Interviewer: The target is a DUF4085 family protein from Pseudomonadota: MKYFTSEWWGSGCEGADGVFEKYQRYIDSVKDRLPKAALDFNANHTLHDSEVKLIVNDFQKREARLTFHGWDTAFEKKTCYRLTFSNVVLFEQCYPQADYFDTELGDLGYWEWEVVPEGIELRMLFVSSATFRLVFNDFSFKHEALQA

The starting design is a 74-residue minibinder: MSAAELARRHREDFEKAARRAQYRAHRRGVPASEIVPARIEAEGEEYVLRLPLEEFARMYREARREIREARREQ

Folding the sequences together gives this model.
Amino acid sequence: MKYFTSEWWGSGCEGADGVFEKYQRYIDSVKDRLPKAALDFNANHTLHDSEVKLIVNDFQKREARLTFHGWDTAFEKKTCYRLTFSNVVLFEQCYPQADYFDTELGDLGYWEWEVVPEGIELRMLFVSSATFRLVFNDFSFKHEALQA
Amino acid sequence: MSAAELARRHREDFEKAARRAQYRAHRRGVPASEIVPARIEAEGEEYVLRLPLEEFARMYREARREIREARREQ
């Protein structure tokens, strides 16, 4: 995490205006190199306070698919997000060390996109301090309301 | 019930609600002085607080610090 760090979140999001502004300036500077679906997702949807329900690695297709149960942008309607990452170069999952019975991934707090030499990087930070990092070349998503 | 009392009695529920309110406000780029809503559900009741974003940020930091300190002492 480069903008929404574990230290920043643990501090109680001190200086959040500056952090969000700095991240948005970066995204604006690279938006022509991001997939249209990534821009659409970032503008119209959120993974904040979502739970990862399923991870599928399709090694033959070099594809990763992640299912989240989260919320709409108003945090009023439960929403399922199905994210697909194409031409995956790297999928790193870092879990904190804990007792067997105390370990939980927890809710996703923050995520950040970056354009890198290998393609596109998405980093995710969970309330448990776990991190996911994906490097890939294309992105798509679907969403649907979850029945309350 | 006041925001300070909710934060004291329901620290984790308040922390989550304040974080959501801040996240929404920062995504929209609203000024720190803007009044934003936070919905808190605790003990089967729903509370709606309306405070300036900067006040939620301050109270969130206090609640977050207290939660981390309480977990460390266990």

Where does it sit?

Designer: All structures and outcomes here are computed predictions, not measurements. The binder's second helix lies across a site that combines the target's aromatic Trp9, Phe20, Phe75 and Tyr110 with its acidic Asp49 and Asp107. The third helix meets the target around Trp9 and Gly12. Each variant is compared with the reference, the best design so far.

Interviewer: What does R61E+R64T do?

Designer: It is predicted to be deleterious. In the binder's third helix, Arg61 rests against target Gly12, while Arg64 grazes target Trp9 and Gly10. After the swaps, the binder cannot be placed reliably. Shorter reach or lost positive charge could be responsible.

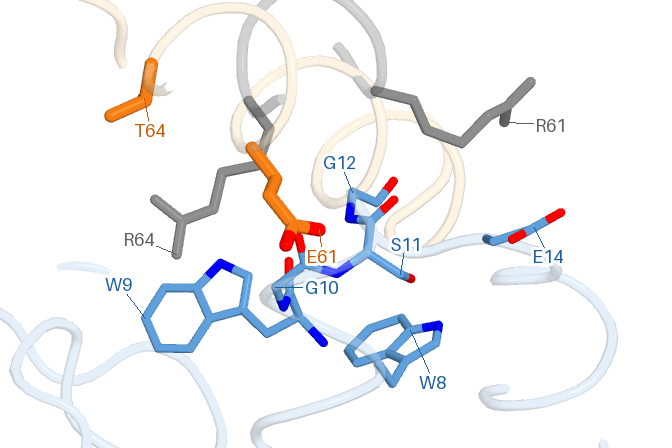
R61E+R64T laid onto the reference pose near target Trp9 and Gly12, with old side chains gray, new ones orange and target residues blue. Here and below, any dashes link polar atoms that lie close in one sampled model; some don't hold up in repeat predictions, and the text doesn't count them.

Interviewer: And Q22M+R27L, in the second helix?

Designer: That variant is predicted to bind worse. Binder Gln22 has no lasting target contact, but Arg27 hydrogen-bonds to the backbone of target Asn42 and His45. A leucine side chain cannot make those bonds, which may be why the pose becomes uncertain.

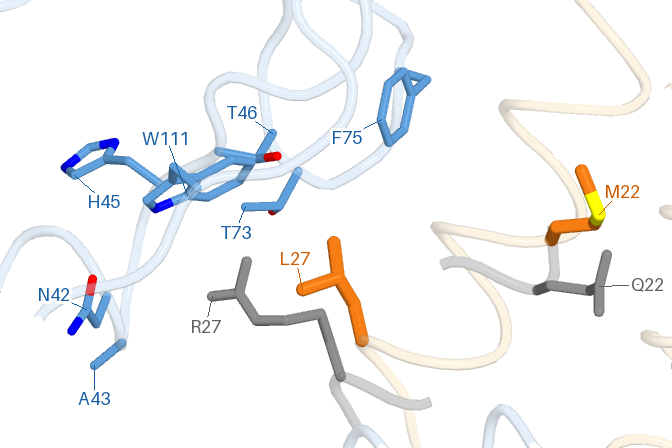
Q22M+R27L, with target Asn42, His45 and Thr46.

Interviewer: What about R27Q+R64Q?

Designer: The calculation disfavors it and finds no dependable pose. Glutamine can donate hydrogen bonds, but it is shorter than arginine and uncharged, so it may not replace binder Arg27 at the target backbone. The swap at binder position 64 could also contribute.

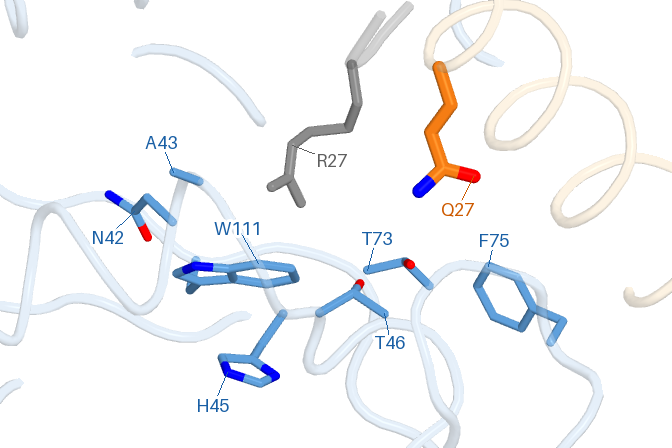
R27Q near target Asn42, Ala43 and His45.

Interviewer: How does A7L+R50E fare?

Designer: It is predicted to be neutral, so the reference stays. Binder position 7 is in the first helix and position 50 in the second strand. Neither engages the target steadily before or after, which fits the indifference even to a charge reversal.

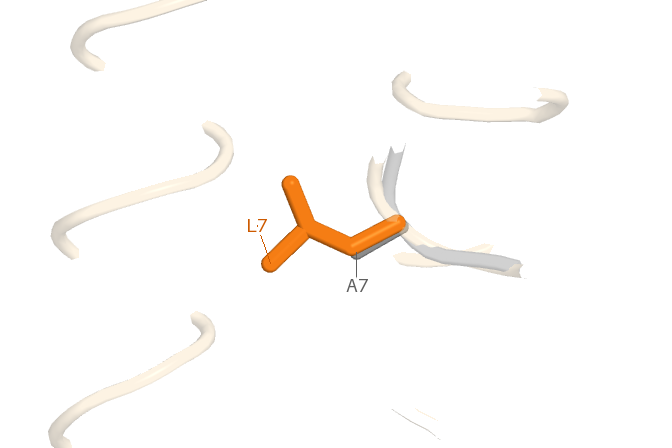
A7L, with the old binder laid onto the new pose and no target residue close enough to draw.

Interviewer: And R27L alone?

Designer: It is less likely to bind, by the model, and has no clear placement. This isolates the swap: in the starting design, the bonds from binder Arg27 to the target backbone appear to be worth more than anything leucine offers.

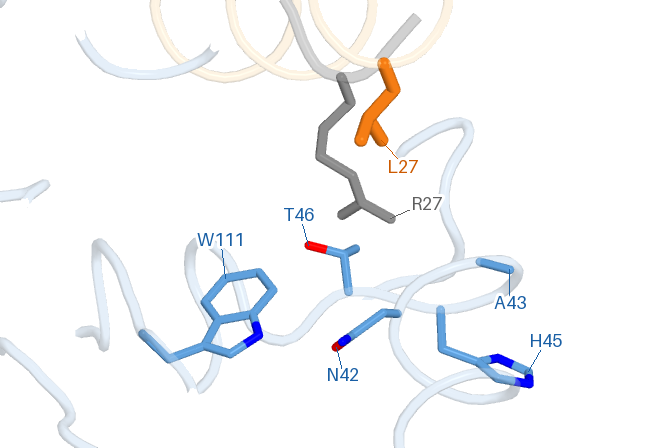
R27L beside target Asn42, His45 and Trp111.

Interviewer: What happens with R19F+R64E?

Designer: Binding is predicted to worsen. Binder Arg19, in the second helix, lies against target Trp9 and His48 and forms a salt bridge with Asp49. Phenylalanine cannot pair with an acid, and binder Glu64 adds negative charge. Either might explain why no convincing pose emerges.

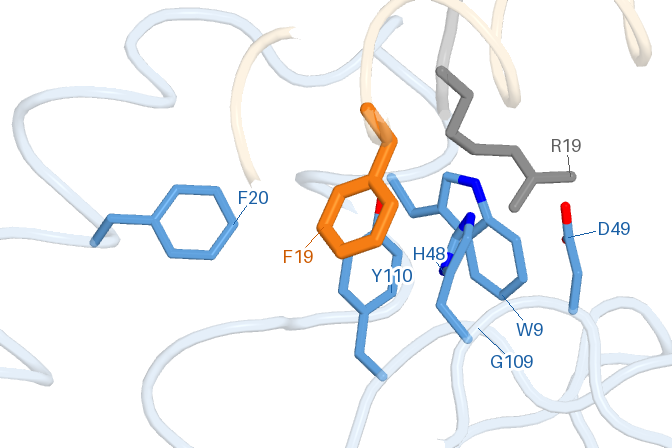
R19F among target Trp9, His48 and Asp49.

Interviewer: What about the neighboring swap, R20D?

Designer: It is predicted to be deleterious. Binder Arg20 pairs with target Asp49 and leans on Trp71 and Phe75, whereas the variant's placement is unresolved. Aspartate probably repels the target's acid and is too short to cover those rings.

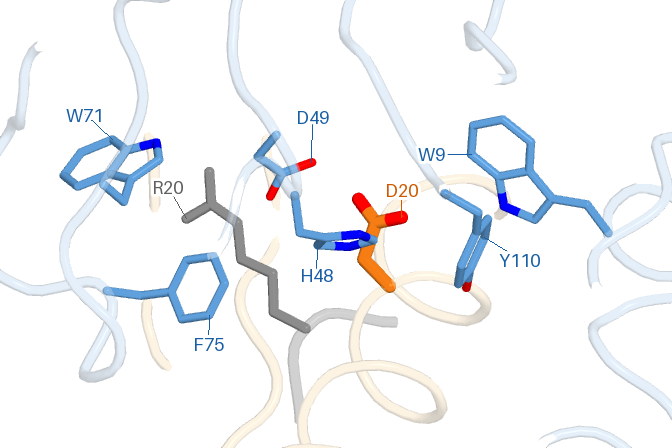
R20D with target Asp49, Trp71 and Phe75.

Interviewer: And R39I, in the first strand?

Designer: The calculation disfavors it. Binder Arg39 only brushes target Glu76, yet the isoleucine variant has no reliable pose. So faint a contact does not explain the result.

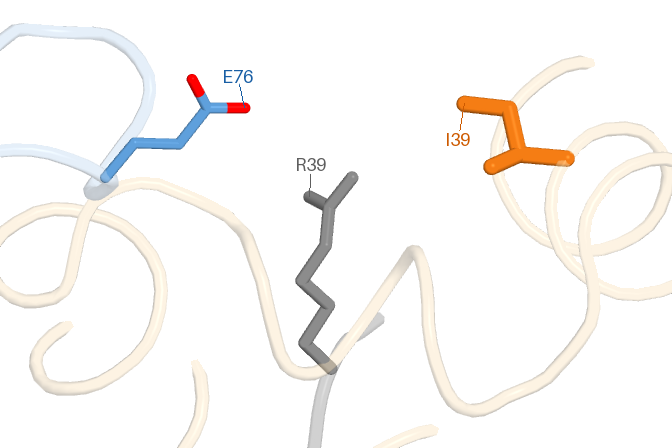
R39I laid onto the reference pose near target Glu76.

Interviewer: What comes of Y23L+Y60L?

Designer: It is predicted to bind worse. Binder Tyr23, in the second helix, hydrogen-bonds to target Thr46 and nestles among His48, Phe75, Tyr110 and Trp111. Binder Tyr60, in the third, hydrogen-bonds to target Trp9. Leucine has neither ring nor hydroxyl, a plausible reason for the uncertain pose, though the two effects cannot be separated.

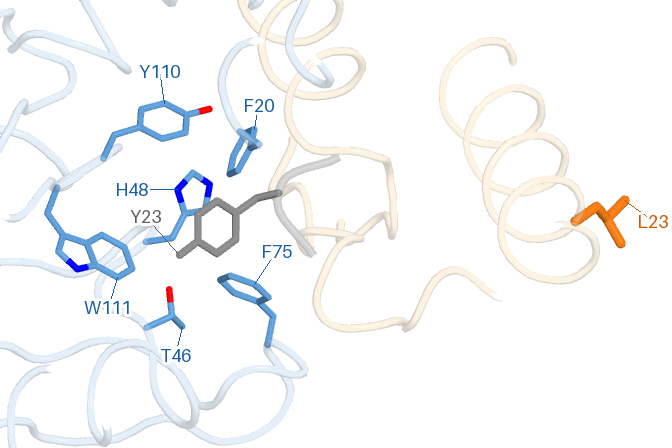
Y23L laid onto the reference pose among target Thr46, His48, Phe75 and Tyr110.

Interviewer: How about R24L?

Designer: By the model, binding becomes less likely, with no settled pose. Binder Arg24, in the second helix, lies against target Phe75. Arginine's flat, charged tip suits an aromatic face, and leucine's hydrophobicity is apparently no substitute.

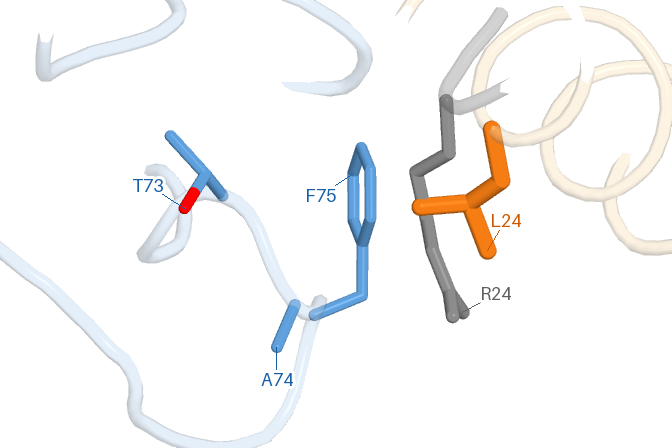
R24L beside target Thr73, Ala74 and Phe75.

Interviewer: And Y60I+R64L?

Designer: The pair is predicted to be deleterious, so the starting design remains the reference. Both original binder residues touch target Trp9, Tyr60 through a hydrogen bond. Aliphatic side chains cannot supply that bond, which may contribute to the doubtful placement.

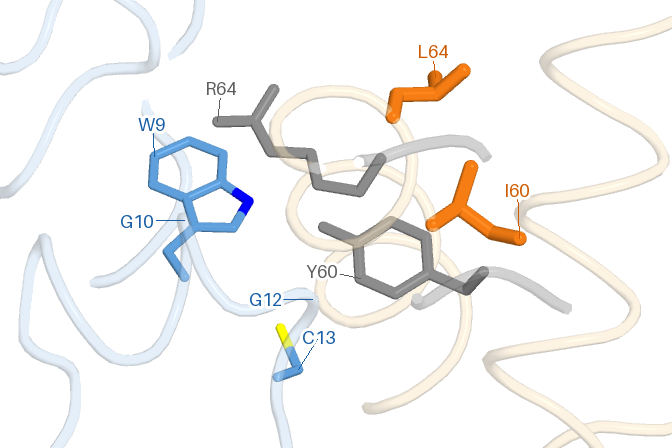
Y60I+R64L laid onto the reference pose near target Trp9, Gly10 and Gly12.

Interviewer: What does Q22M+S33G do?

Designer: It is predicted to bind far better and becomes the reference. Unlike the old glutamine, binder Met22 settles against target Gly12 and Cys13, and binder Ala57 now meets Gly12 too. Binder loop position 33 has no steady contact either way. Some contacts lapse: binder Arg27's bond to target His45, and the packing of binder Arg20 and Tyr23 against target Asp49 and Thr46, respectively. Flexible, nonpolar methionine may mold to the target loop while glycine eases the binder's turn, but neither earns the credit alone.

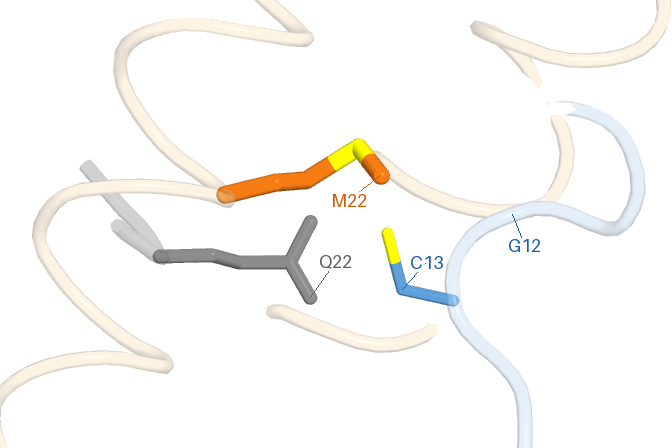
Q22M beside target Gly12 and Cys13.

Interviewer: From there, what about A57V+R61E?

Designer: The calculation disfavors it. Binder Val57 keeps alanine's contact with target Gly12, and binder Arg20 regains its packing against target Asp49. Binder Glu61 still touches target Ser11, but lacks arginine's hydrogen bond to that backbone and its contact with Gly12. Both variants containing R61E fare worse, which suggests, without proving, that arginine matters here.

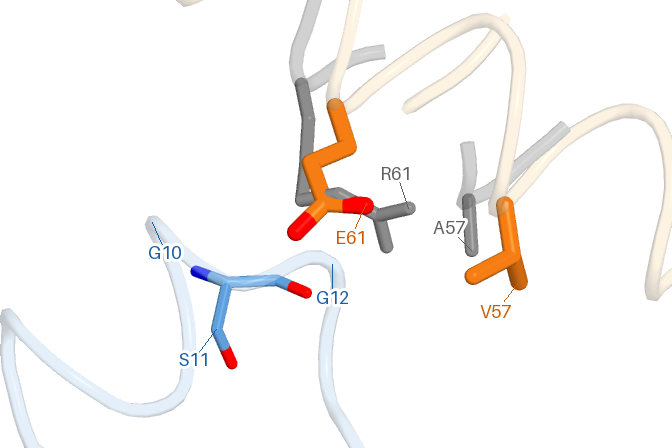
A57V+R61E with target Gly10, Ser11 and Gly12.

Interviewer: And A18V+R27L?

Designer: It is predicted to be beneficial, and both swaps carry forward. In the binder's second helix, position 18 stays without a steady contact, while Leu27 trades arginine's bond to target Asn42 for nonpolar contact with Phe20. Binder Met22 loses touch with target Cys13. R27L was disfavored earlier, even alongside Q22M, so its value may depend on Gly33 or Val18, or Val18 may supply the gain.

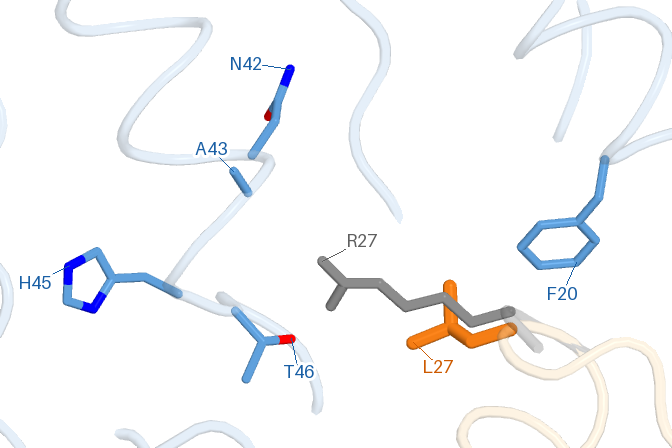
R27L with target Phe20, Asn42 and His45.

Interviewer: What is the effect of Y60A?

Designer: Predicted binding is far worse. Binder Tyr60 rests against target Trp9, which alanine fails to reach, and binder Arg64 loses its hydrogen bond to the backbone of target Val127. A new salt bridge from binder Arg72 to target Asp99 does not compensate. This lone swap suggests that tyrosine's ring supports this end of the interface.

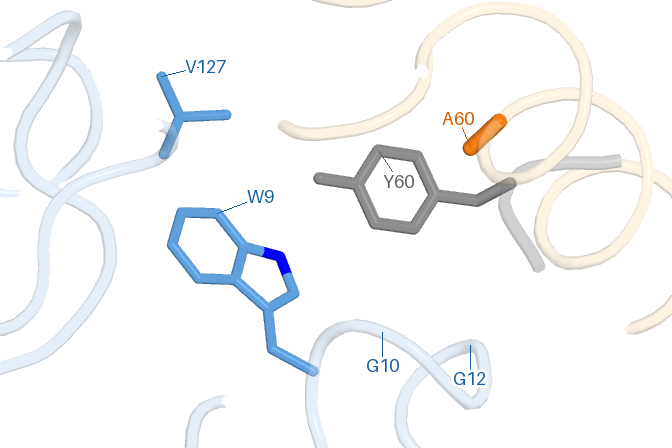
Y60A near target Trp9 and Val127.

Interviewer: How does L27F+A57Q turn out?

Designer: It is strongly disfavored by the calculation, with no trustworthy pose. In the reference, binder Leu27 meets target Phe20, and binder Ala57 sits against target Gly12. Both replacements are larger, so crowding at either spot is plausible.

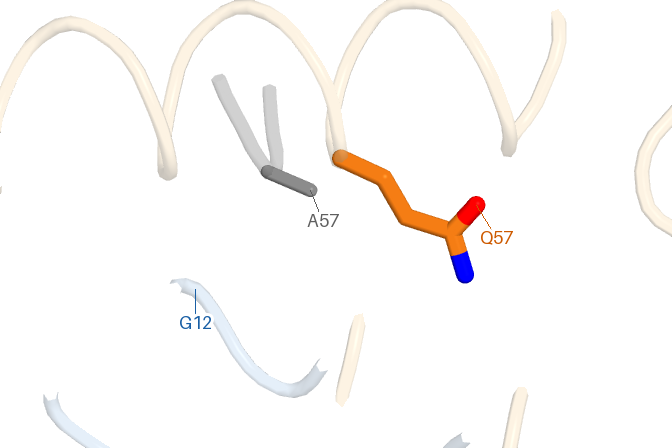
A57Q beside target Gly12.

Interviewer: And D13P?

Designer: It is predicted to bind better and becomes the reference. Binder position 13, early in the second helix, has no steady target contact as either residue, and binder Arg19 loses its salt bridge to target Asp49. The contacts do not explain the gain. Proline can stiffen the start of a helix, but that is conjecture here.

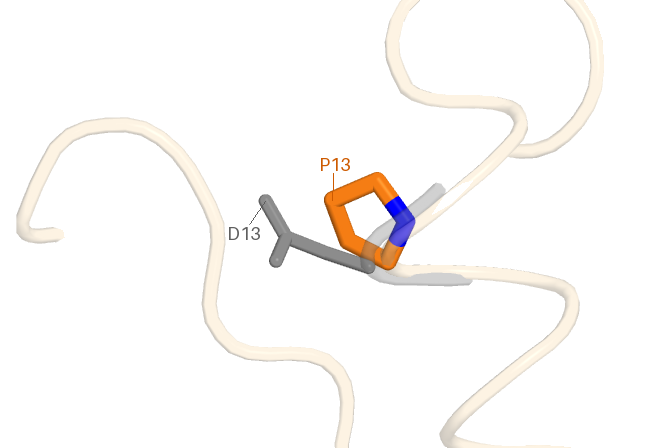
D13P, with no target residue close enough to draw.

Interviewer: What about A7L+E46V?

Designer: The prediction is neutral, and neither swap is kept. These binder positions, in the first helix and second strand, lack steady target contacts before and after. Binder Tyr60 loses its packing against target Trp9 without apparent cost, so that contact alone may not account for tyrosine's value.

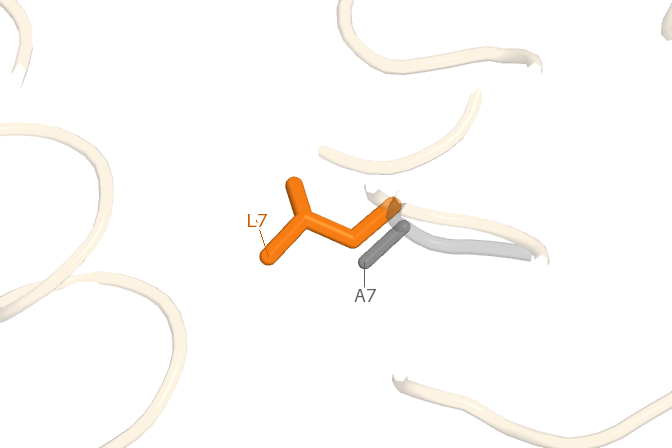
A7L, with no target residue near enough to show.

Interviewer: And R20L+Y60R?

Designer: That variant is much less likely to bind, by the model. Binder Leu20 still touches target Phe75 but forfeits the salt bridge to Asp49, and binder Tyr23 loses its hydrogen bond to target Thr46. Binder Arg60 reaches target Trp9 and Gly12, while binder Met22, Arg64 and Arg71 gain contacts with target Cys13, Asp99 and Ala98, respectively. These additions apparently cannot replace the lost bonds or tyrosine's ring.

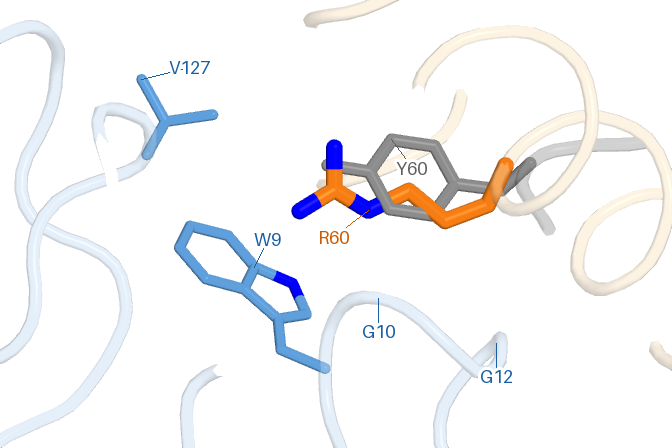
Y60R near target Trp9, Gly12 and Val127.

Interviewer: Which design is best overall?

Designer: The one carrying D13P+A18V+Q22M+R27L+S33G. It has a confidently modelled interface and is predicted to bind far better than the start: MSAAELARRHREPFEKAVRRAMYRAHLRGVPAGEIVPARIEAEGEEYVLRLPLEEFARMYREARREIREARREQ

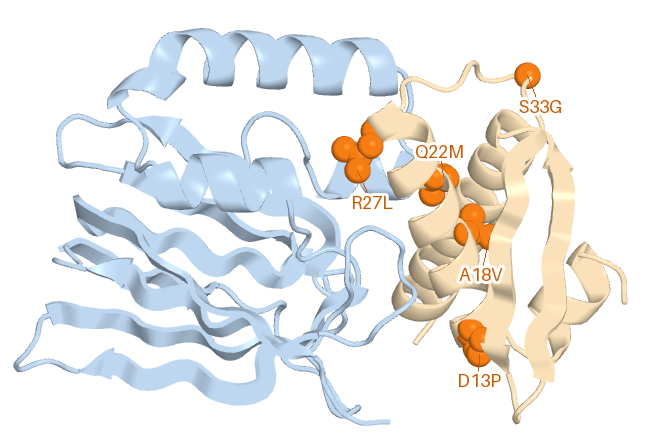
The final complex, with the target pale blue, the binder pale orange and side chains that differ from the start as orange spheres.

Interviewer: So what does this target want from a binder?

Designer: The predictions favor a second helix that offers positive charge to the target's acids: binder Lys16 and Arg19 to Asp107, and binder Arg20 to Asp49. They favor keeping binder Tyr23 among the target's rings, bonded to target Thr46, and binder Arg24 against target Phe75. Nonpolar binder Met22 and Leu27 meet target Gly12 and Phe20, alongside binder His26, though both are favored only in company with other swaps.

On the binder's third helix, the predictions favor a small Ala57 against target Gly12, an aromatic Tyr60 by target Trp9, and Arg61 and Arg64 as hydrogen-bond donors to the target backbone at Ser11 and Val127. Binder Pro13, Val18 and Gly33 belong to the favored design without steady target contacts, and only proline's benefit is isolated.

The calculation disfavors variants that put acids at binder positions 20, 61 or 64, replace either interface tyrosine, make Arg24 or Arg39 aliphatic, or enlarge Leu27 and Ala57 together.